The target is a bacterial dinitrogenase iron-molybdenum cofactor biosynthesis domain-containing protein.

Target sequence: MYILLPMSSDDVSTSSLSKIDDAKIWTQVLVENGQLLEANHSSDRDGFSSLSECAVVIDDNEYVWPFMEQNMMVLVAHTQRNLEEIIEAYLFKELHELAY

Starting nanobody, numbered sequentially along its chain: EVQLVESGGGVVQPGGSLRLSCAASGFTLEPYYNYWYRQAAGIERELIASIRDGRPPRYVDSVKGRFTISRDNSENTMYLQMNSLRAEDTGLYYCAASEYLGNKILSYWGQGTLVTVSS

Backbone model:
């Protein structure tokens, strides 16, 4: 599964999940067989060679229509901040799925 | 030279207990994210427990209250205490240590230890 995240910084050690409109970098990760296989970064949300299947957003009120138009699942990370925390929560099924 | 070695697997009756060990050599577990995974036949490998300093251990719902992950940093060894075992807990159990390095994930894996729960 390819998962797309808006992130606050291009410095991975300090970067955290941001609001969509505040994203400084977009991160796409590949998660398969219960593990994180790839992490790629781009300043362009559409700058990835693989299509994203899921987006993670920081709160329930984000403007998620662009993701829904691409048939993406949308998850909310209410408390997780860095990439490792978010992916761990995804694997433990702790992220909240937005219903549409 | 970098190794994770699982041990403690075996055959046990339903309701029984096992304690798995994951001994690390060639590196130190403490700075890494430490995980237990399991894989039943014909099923994708699933993450079941995690531990790291400064945070409570985490578990998937299917093992909460029955399994306990722990780590002894002085022995550079991680453990999984498995209580109230069920037939569905049967599978190959792996330990892993992972570090996020920006554009890739560095992960070390053990070879697995087999747990069979049978009546």
């Amino acid at each position: 599964m390819y998962i797309l995240l808006p992130m606050s910084s291009d410095d991975v050690s300090t970067s955290s999940l941001s609001k969509i409109d505040d994203a400084k970098i977009w991160t796409q990760v590949l998660v398969e067989n219960g593990q994180l296989l790839e992490a790629n970064h781009s300043s362009d949300r559409d700058g990835f060679s693989s299509l994203s299947e899921c987006a993670v957003v920081i709160d329930d009120n984000e403007y998620v229509w662009p993701f829904m138009e691409q048939n993406m699942m949308v998850l909310v990370a209410h408390t997780q901040r860095n990439l490792e925390e978010i992916i761990e929560a995804y694997l433990f099924k702790e992220l909240h799925e937005l219903a549409y | 030279e970098v190794q994770l070695v699982e041990s403690g697997g075996g055959v046990v009756q339903p309701g029984g207990s096992l304690r798995l060990s994951c001994a690390a050599s060639g590196f130190t577990l403490e700075p890494y994210y430490n995980y237990w995974y399991r894989q039943a036949a014909g099923i994708e490998r699933e993450l079941i427990a995690s531990i790291r300093d400064g945070r409570p251990p985490r578990y998937v719902d299917s093992v909460k209250g029955r399994f306990t992950i722990s780590r002894d940093n002085s022995e550079n060894t991680m453990y999984l205490q498995m209580n109230s075992l069920r037939a569905e807990d049967t599978g190959l159990y792996y330990c892993a240590a992972s570090e996020y390095l920006g554009n890739k994930i560095l992960s070390y894996w053990g070879q697995g230890t087999l747990v069979t729960v049978s009546s």

All structures and binding effects described here are computed predictions, not measurements.

## Mutant 1: Y100V+N103F

In the binder's CDR3, Y100 rests against target V12, L83 and E84, while N103 grazes target A39 and H41. Predicted binding is unchanged, and the starting design remains the parent. V100 retains only the E84 contact and F103 brushes target L36, suggesting that the tyrosine ring is dispensable.

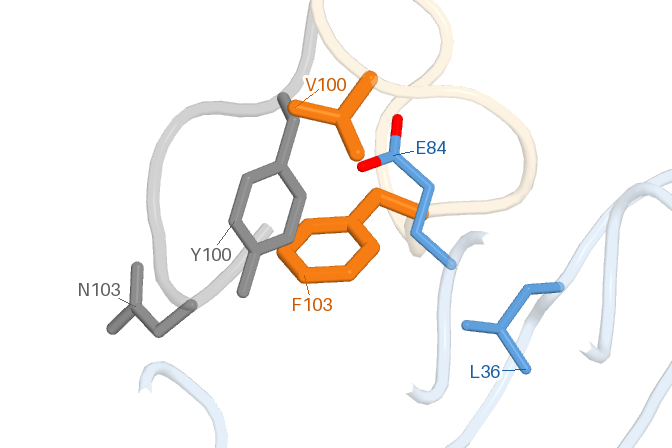
Y100V+N103F near target L36 and E84, with the old binder overlaid on the new pose, old side chains gray, new ones orange and target residues blue. Dashes in these pictures mark polar contacts in a single prediction; only those that persist from model to model count as bonds in the text.

## Mutant 2: R58K

R58, in CDR2, lies against target E88 and F92 and forms salt bridges with E88 and E94. Lysine improves predicted binding, and this mutant becomes the parent. K58 keeps these interactions and adds close contact with E94, so the slimmer cation may fit this acidic site better. Elsewhere, binder Y37 gains target Q35 and binder R45 loses target N33.

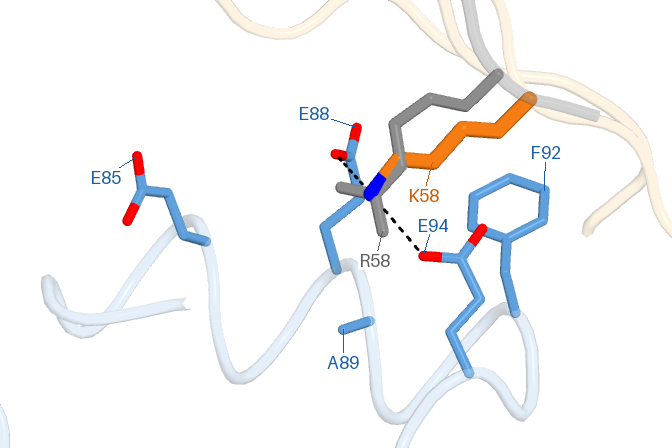
R58K beside target E88, F92 and E94.

## Mutant 3: Y100I+G102S

The parent's Y100 contacts target V12, L36, L83 and E84, with a backbone hydrogen bond to E84; G102 skims target V12 and H41. Predicted binding is unchanged, so neither edit is kept. I100 loses only V12, and S102 makes a backbone hydrogen bond to H41. An aliphatic side chain appears adequate for this largely nonpolar patch.

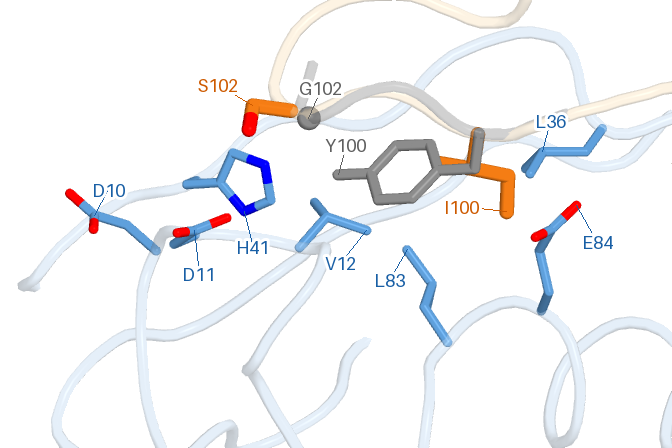
Y100I+G102S among target V12, L36, H41, L83 and E84.

## Mutant 4: K58E+Y100H

Binder K58 pairs with target E88 and E94, and Y100 covers the patch around target L36 and L83. Predicted binding is greatly reduced, and the parent stays. No reliable bound structure emerges. Repulsion between E58 and the target glutamates is a likely cause, although the more polar H100 may contribute.

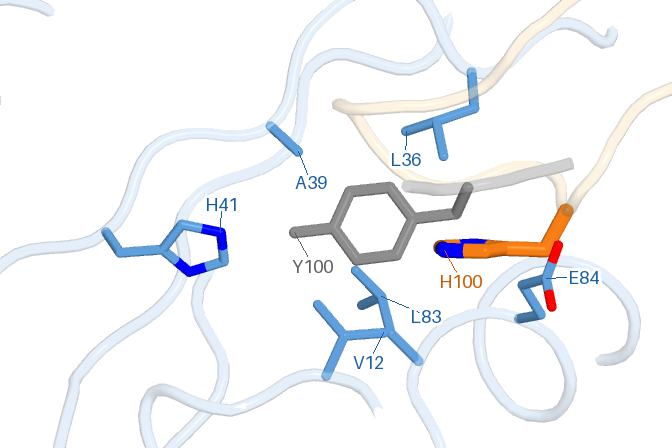
Y100H, overlaid on the parent's pose, near target V12, L36, L83 and E84.

## Mutant 5: Y59T+N103H

Both binder residues are peripheral: Y59, in CDR2, just reaches target F92, and N103 just reaches target A39 and H41. The pair leaves predicted binding unchanged and is dropped. T59 stays marginal, while H103 settles against H41 without evident benefit.

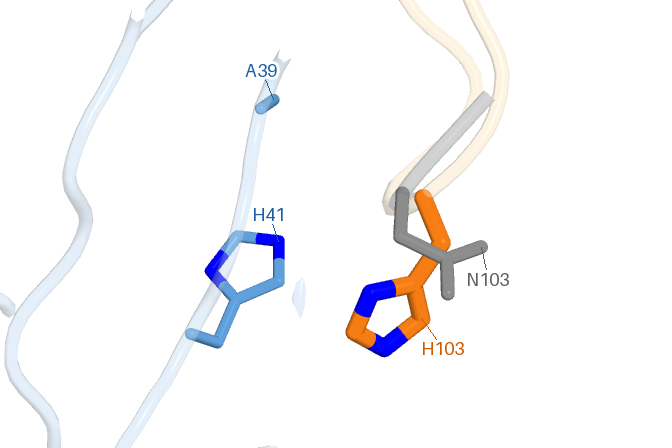
N103H beside target A39 and H41.

## Mutant 6: R55K+Y100I

R55, in CDR2, forms a salt bridge with target E88, and Y100 occupies the nonpolar patch. With predicted binding unchanged, the parent is retained. K55 gives up the bridge and only grazes target E85, I100 again loses target V12, and binder G102 gains a backbone hydrogen bond to target H41. The bridge seems dispensable, or its loss is offset.

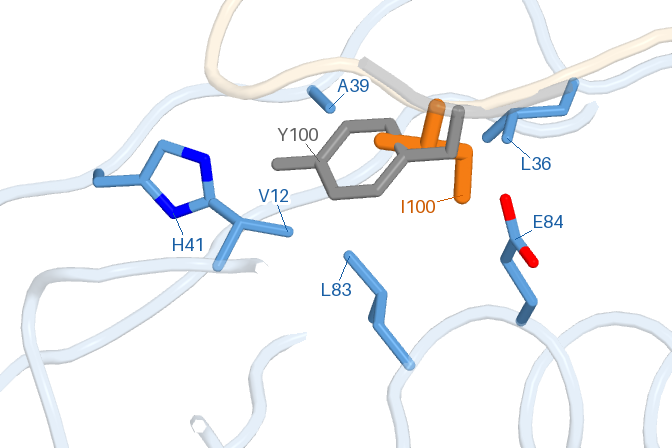
Y100I facing target V12, L36, L83 and E84.

## Mutant 7: Y100L+S107E

Y100 sits on target V12, L36, L83 and E84, whereas S107, also in CDR3, has no lasting contact. Predicted binding is improved, and both edits pass into the parent. L100 exchanges V12 for target A39 and keeps the backbone bond to E84, while E107 hydrogen-bonds to target Q35. Binder Y33 also gains a bond to the backbone of target E85. Leucine plausibly suits the nonpolar patch and glutamate reaches farther than serine, but their effects are not separated.

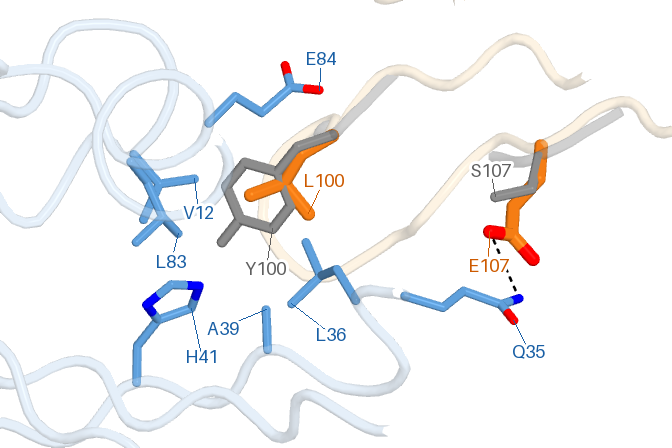
Y100L+S107E with target Q35, L36, A39, L83 and E84.

## Mutant 8: N103M+E107S

Binder N103 lightly touches target A39 and H41, and E107 bonds to target Q35. These edits reduce predicted binding and are discarded. M103 lies against H41, but S107 makes no stable contact, and the Y33 and L100 hydrogen bonds to the target disappear. This is consistent with a useful E107 bond, though methionine may share the blame.

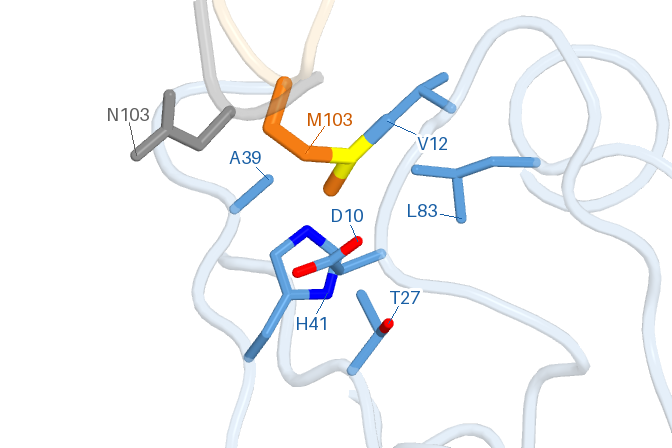
N103M near target V12, A39 and H41.

## Mutant 9: Y33K

Y33, in CDR1, lies across target E84 and E88 and bonds to the E85 backbone. Predicted binding is reduced, so tyrosine stays. K33 forms a salt bridge with E84, but binder L100 loses its hold on that residue, and binder R55 moves from E88 to E85. The added charge apparently cannot repay the lost ring packing and disturbed neighbors.

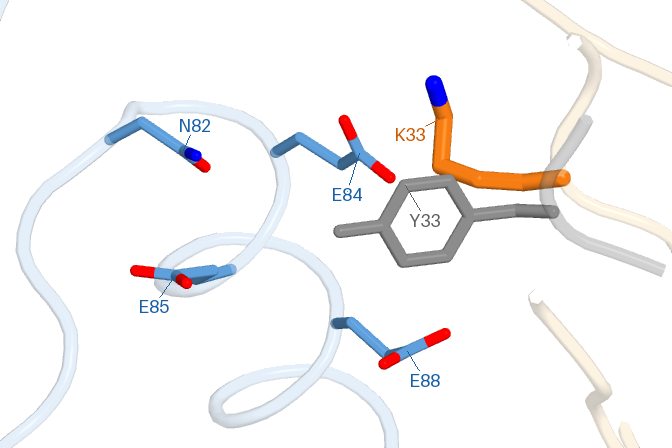
Y33K beside target E84, E85 and E88.

## Mutant 10: R52K+E99R

R52, in CDR2, has no persistent target contact, and E99, in CDR3, only skims target E84. The mutant shows improved predicted binding and becomes the parent. Contacts do not explain this: neither position gains any, and binder Y33 loses its bond to target E85. Replacing a negative charge with a positive one near an acidic surface may help at longer range, but neither edit is tested alone.

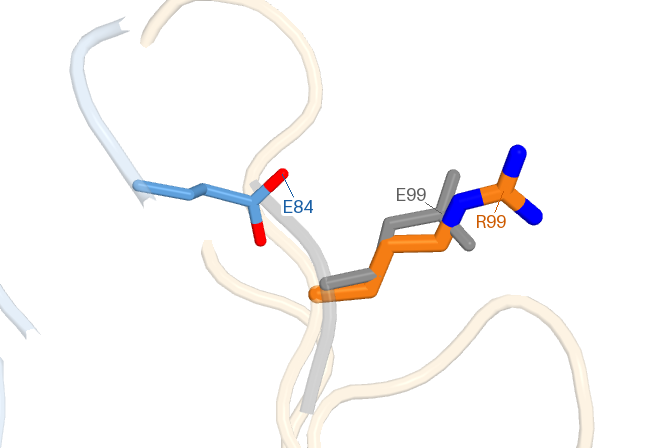
E99R near target E84.

## Mutant 11: Y33K+R55E

Binder Y33 rests on target E84 and E88, and R55 pairs with E88. Predicted binding is reduced, and the parent stands. The binder shifts, with K33 bridging to E88 and K52 to E84, while E55 disengages and K58 loses packing against target E88 and E94. Both removing the ring and placing an acid near the acidic helix probably carry a cost.

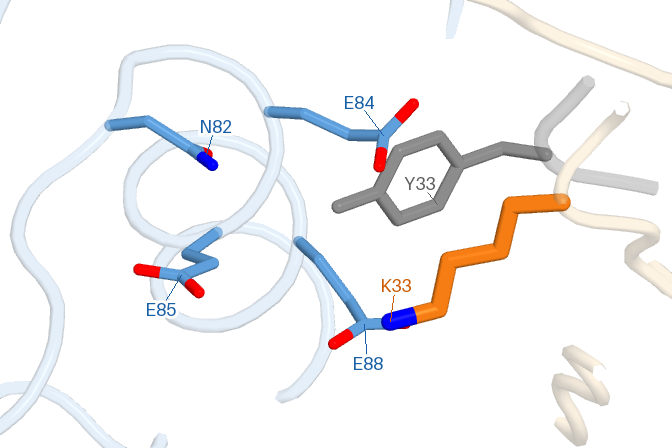
Y33K with target N82, E84, E85 and E88.

## Mutant 12: R55K

Binder R55, the salt-bridge partner of target E88, is now edited alone. Predicted binding is unchanged, and arginine is retained. K55 contacts and bridges to target E85 instead, suggesting that a neighboring glutamate serves about equally well.

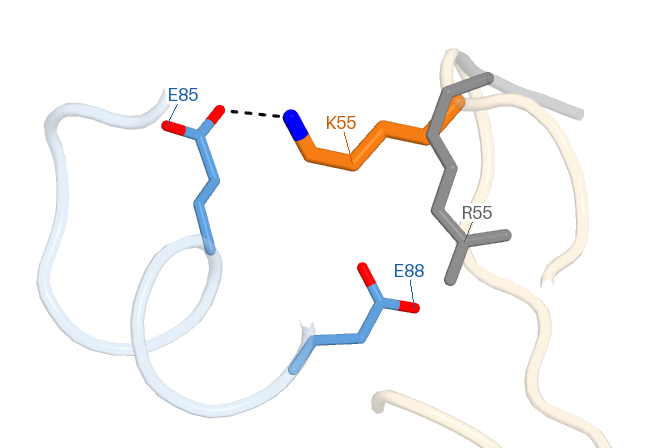
R55K near target E85 and E88.

## Mutant 13: Y33H

The ring of binder Y33 spans target E84 and E88. Histidine reduces predicted binding and is not kept. H33 still leans on E84 but trades packing against E88 for a hydrogen bond. As with lysine, a new polar interaction seems worth less than tyrosine's broad surface.

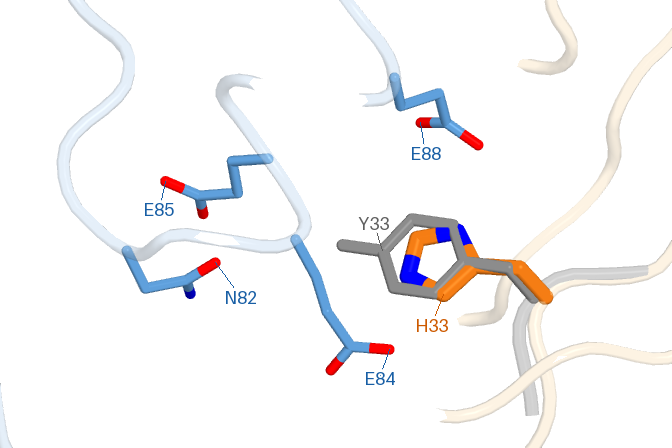
Y33H facing target E84, E85 and E88.

## Mutant 14: S50K+R99K

S50, in CDR2, hydrogen-bonds to target E88 and sits against F92, while R99 grazes target E84. A large reduction in predicted binding follows, and the edits are dropped. The binder cannot be placed with confidence. Lysine may be too long for the space at position 50 despite its complementary charge; the conservative R99K is a less likely cause.

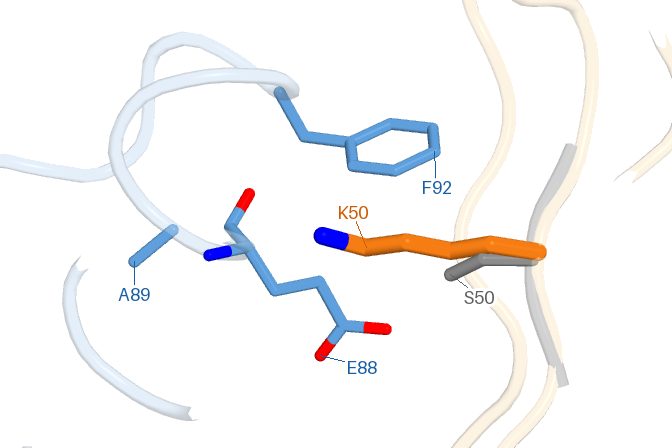
S50K, overlaid on the parent's pose, beside target E88, A89 and F92.

## Mutant 15: R55Y+Y59W

Binder R55 bridges to target E88, and Y59 brushes target F92. Predicted binding is unchanged, leaving the parent in place. Y55 contacts and hydrogen-bonds to target E85, W59 stays peripheral, and binder Y35 gains a bond to E88 and contact with target L91. Position 55 apparently does not require a positive charge.

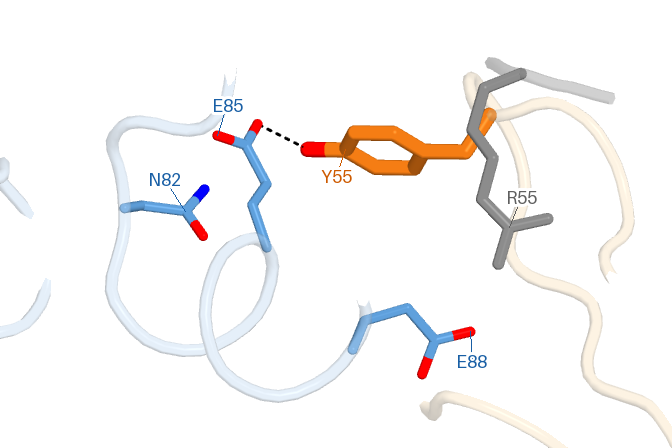
R55Y near target N82, E85 and E88.

## Mutant 16: S50V+N103L

Binder S50 engages target E88 and F92, and N103 lies at the edge of target A39 and H41. Predicted binding is sharply reduced, and neither edit is adopted. No dependable complex is modelled. Since position 103 accepts phenylalanine and histidine in other mutants, the likelier cause is valine, which removes the hydroxyl that bonds to E88 and adds branched bulk.

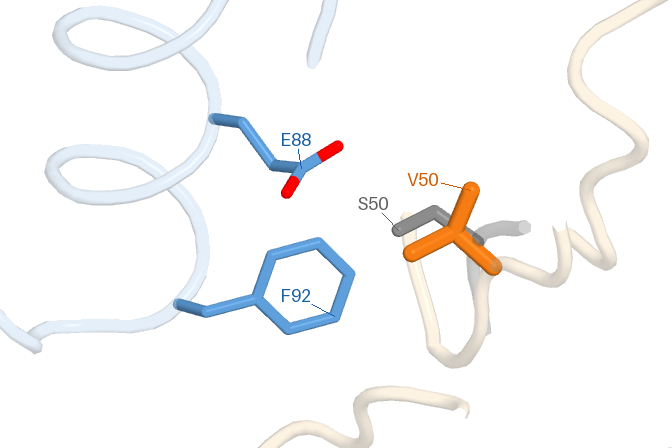
S50V, overlaid on the parent's pose, beside target E88 and F92.

## Final design and target preferences

The best design is mutant 10, which carries R52K+R58K+E99R+Y100L+S107E and has greatly improved predicted binding over the start.

Final sequence: EVQLVESGGGVVQPGGSLRLSCAASGFTLEPYYNYWYRQAAGIERELIASIKDGRPPKYVDSVKGRFTISRDNSENTMYLQMNSLRAEDTGLYYCAASRLLGNKILEYWGQGTLVTVSS

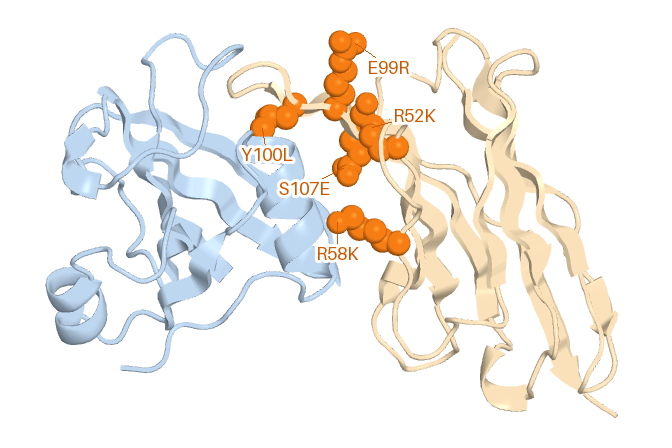
The final complex, with the target pale blue, the binder pale orange and side chains that differ from the start as orange spheres.

The predictions favor a binder that matches the target's acidic helix, around E84 and E88, in both shape and charge. On the binder, this means tyrosine at 33, a small hydrogen-bonding serine at 50, and lysine at 58 to pair with target E88 and E94. In CDR3, they favor leucine at 100 against target L36, A39 and L83, together with glutamate at 107 for target Q35. Arginine at 99 is favored in combination with lysine at 52.

Unedited binder residues complete the modelled interface: L47 and V60 cover target F92, I105 lies along target L36 to E38, and Y37, R45 and W109 meet target G34 or Q35. Binder positions 55, 59 and 103 tolerate several substitutions without gain.

The predictions argue against trading Y33 for lysine or histidine. On the evidence of paired edits, they also disfavor larger residues at 50 and acidic residues at 55 or 58.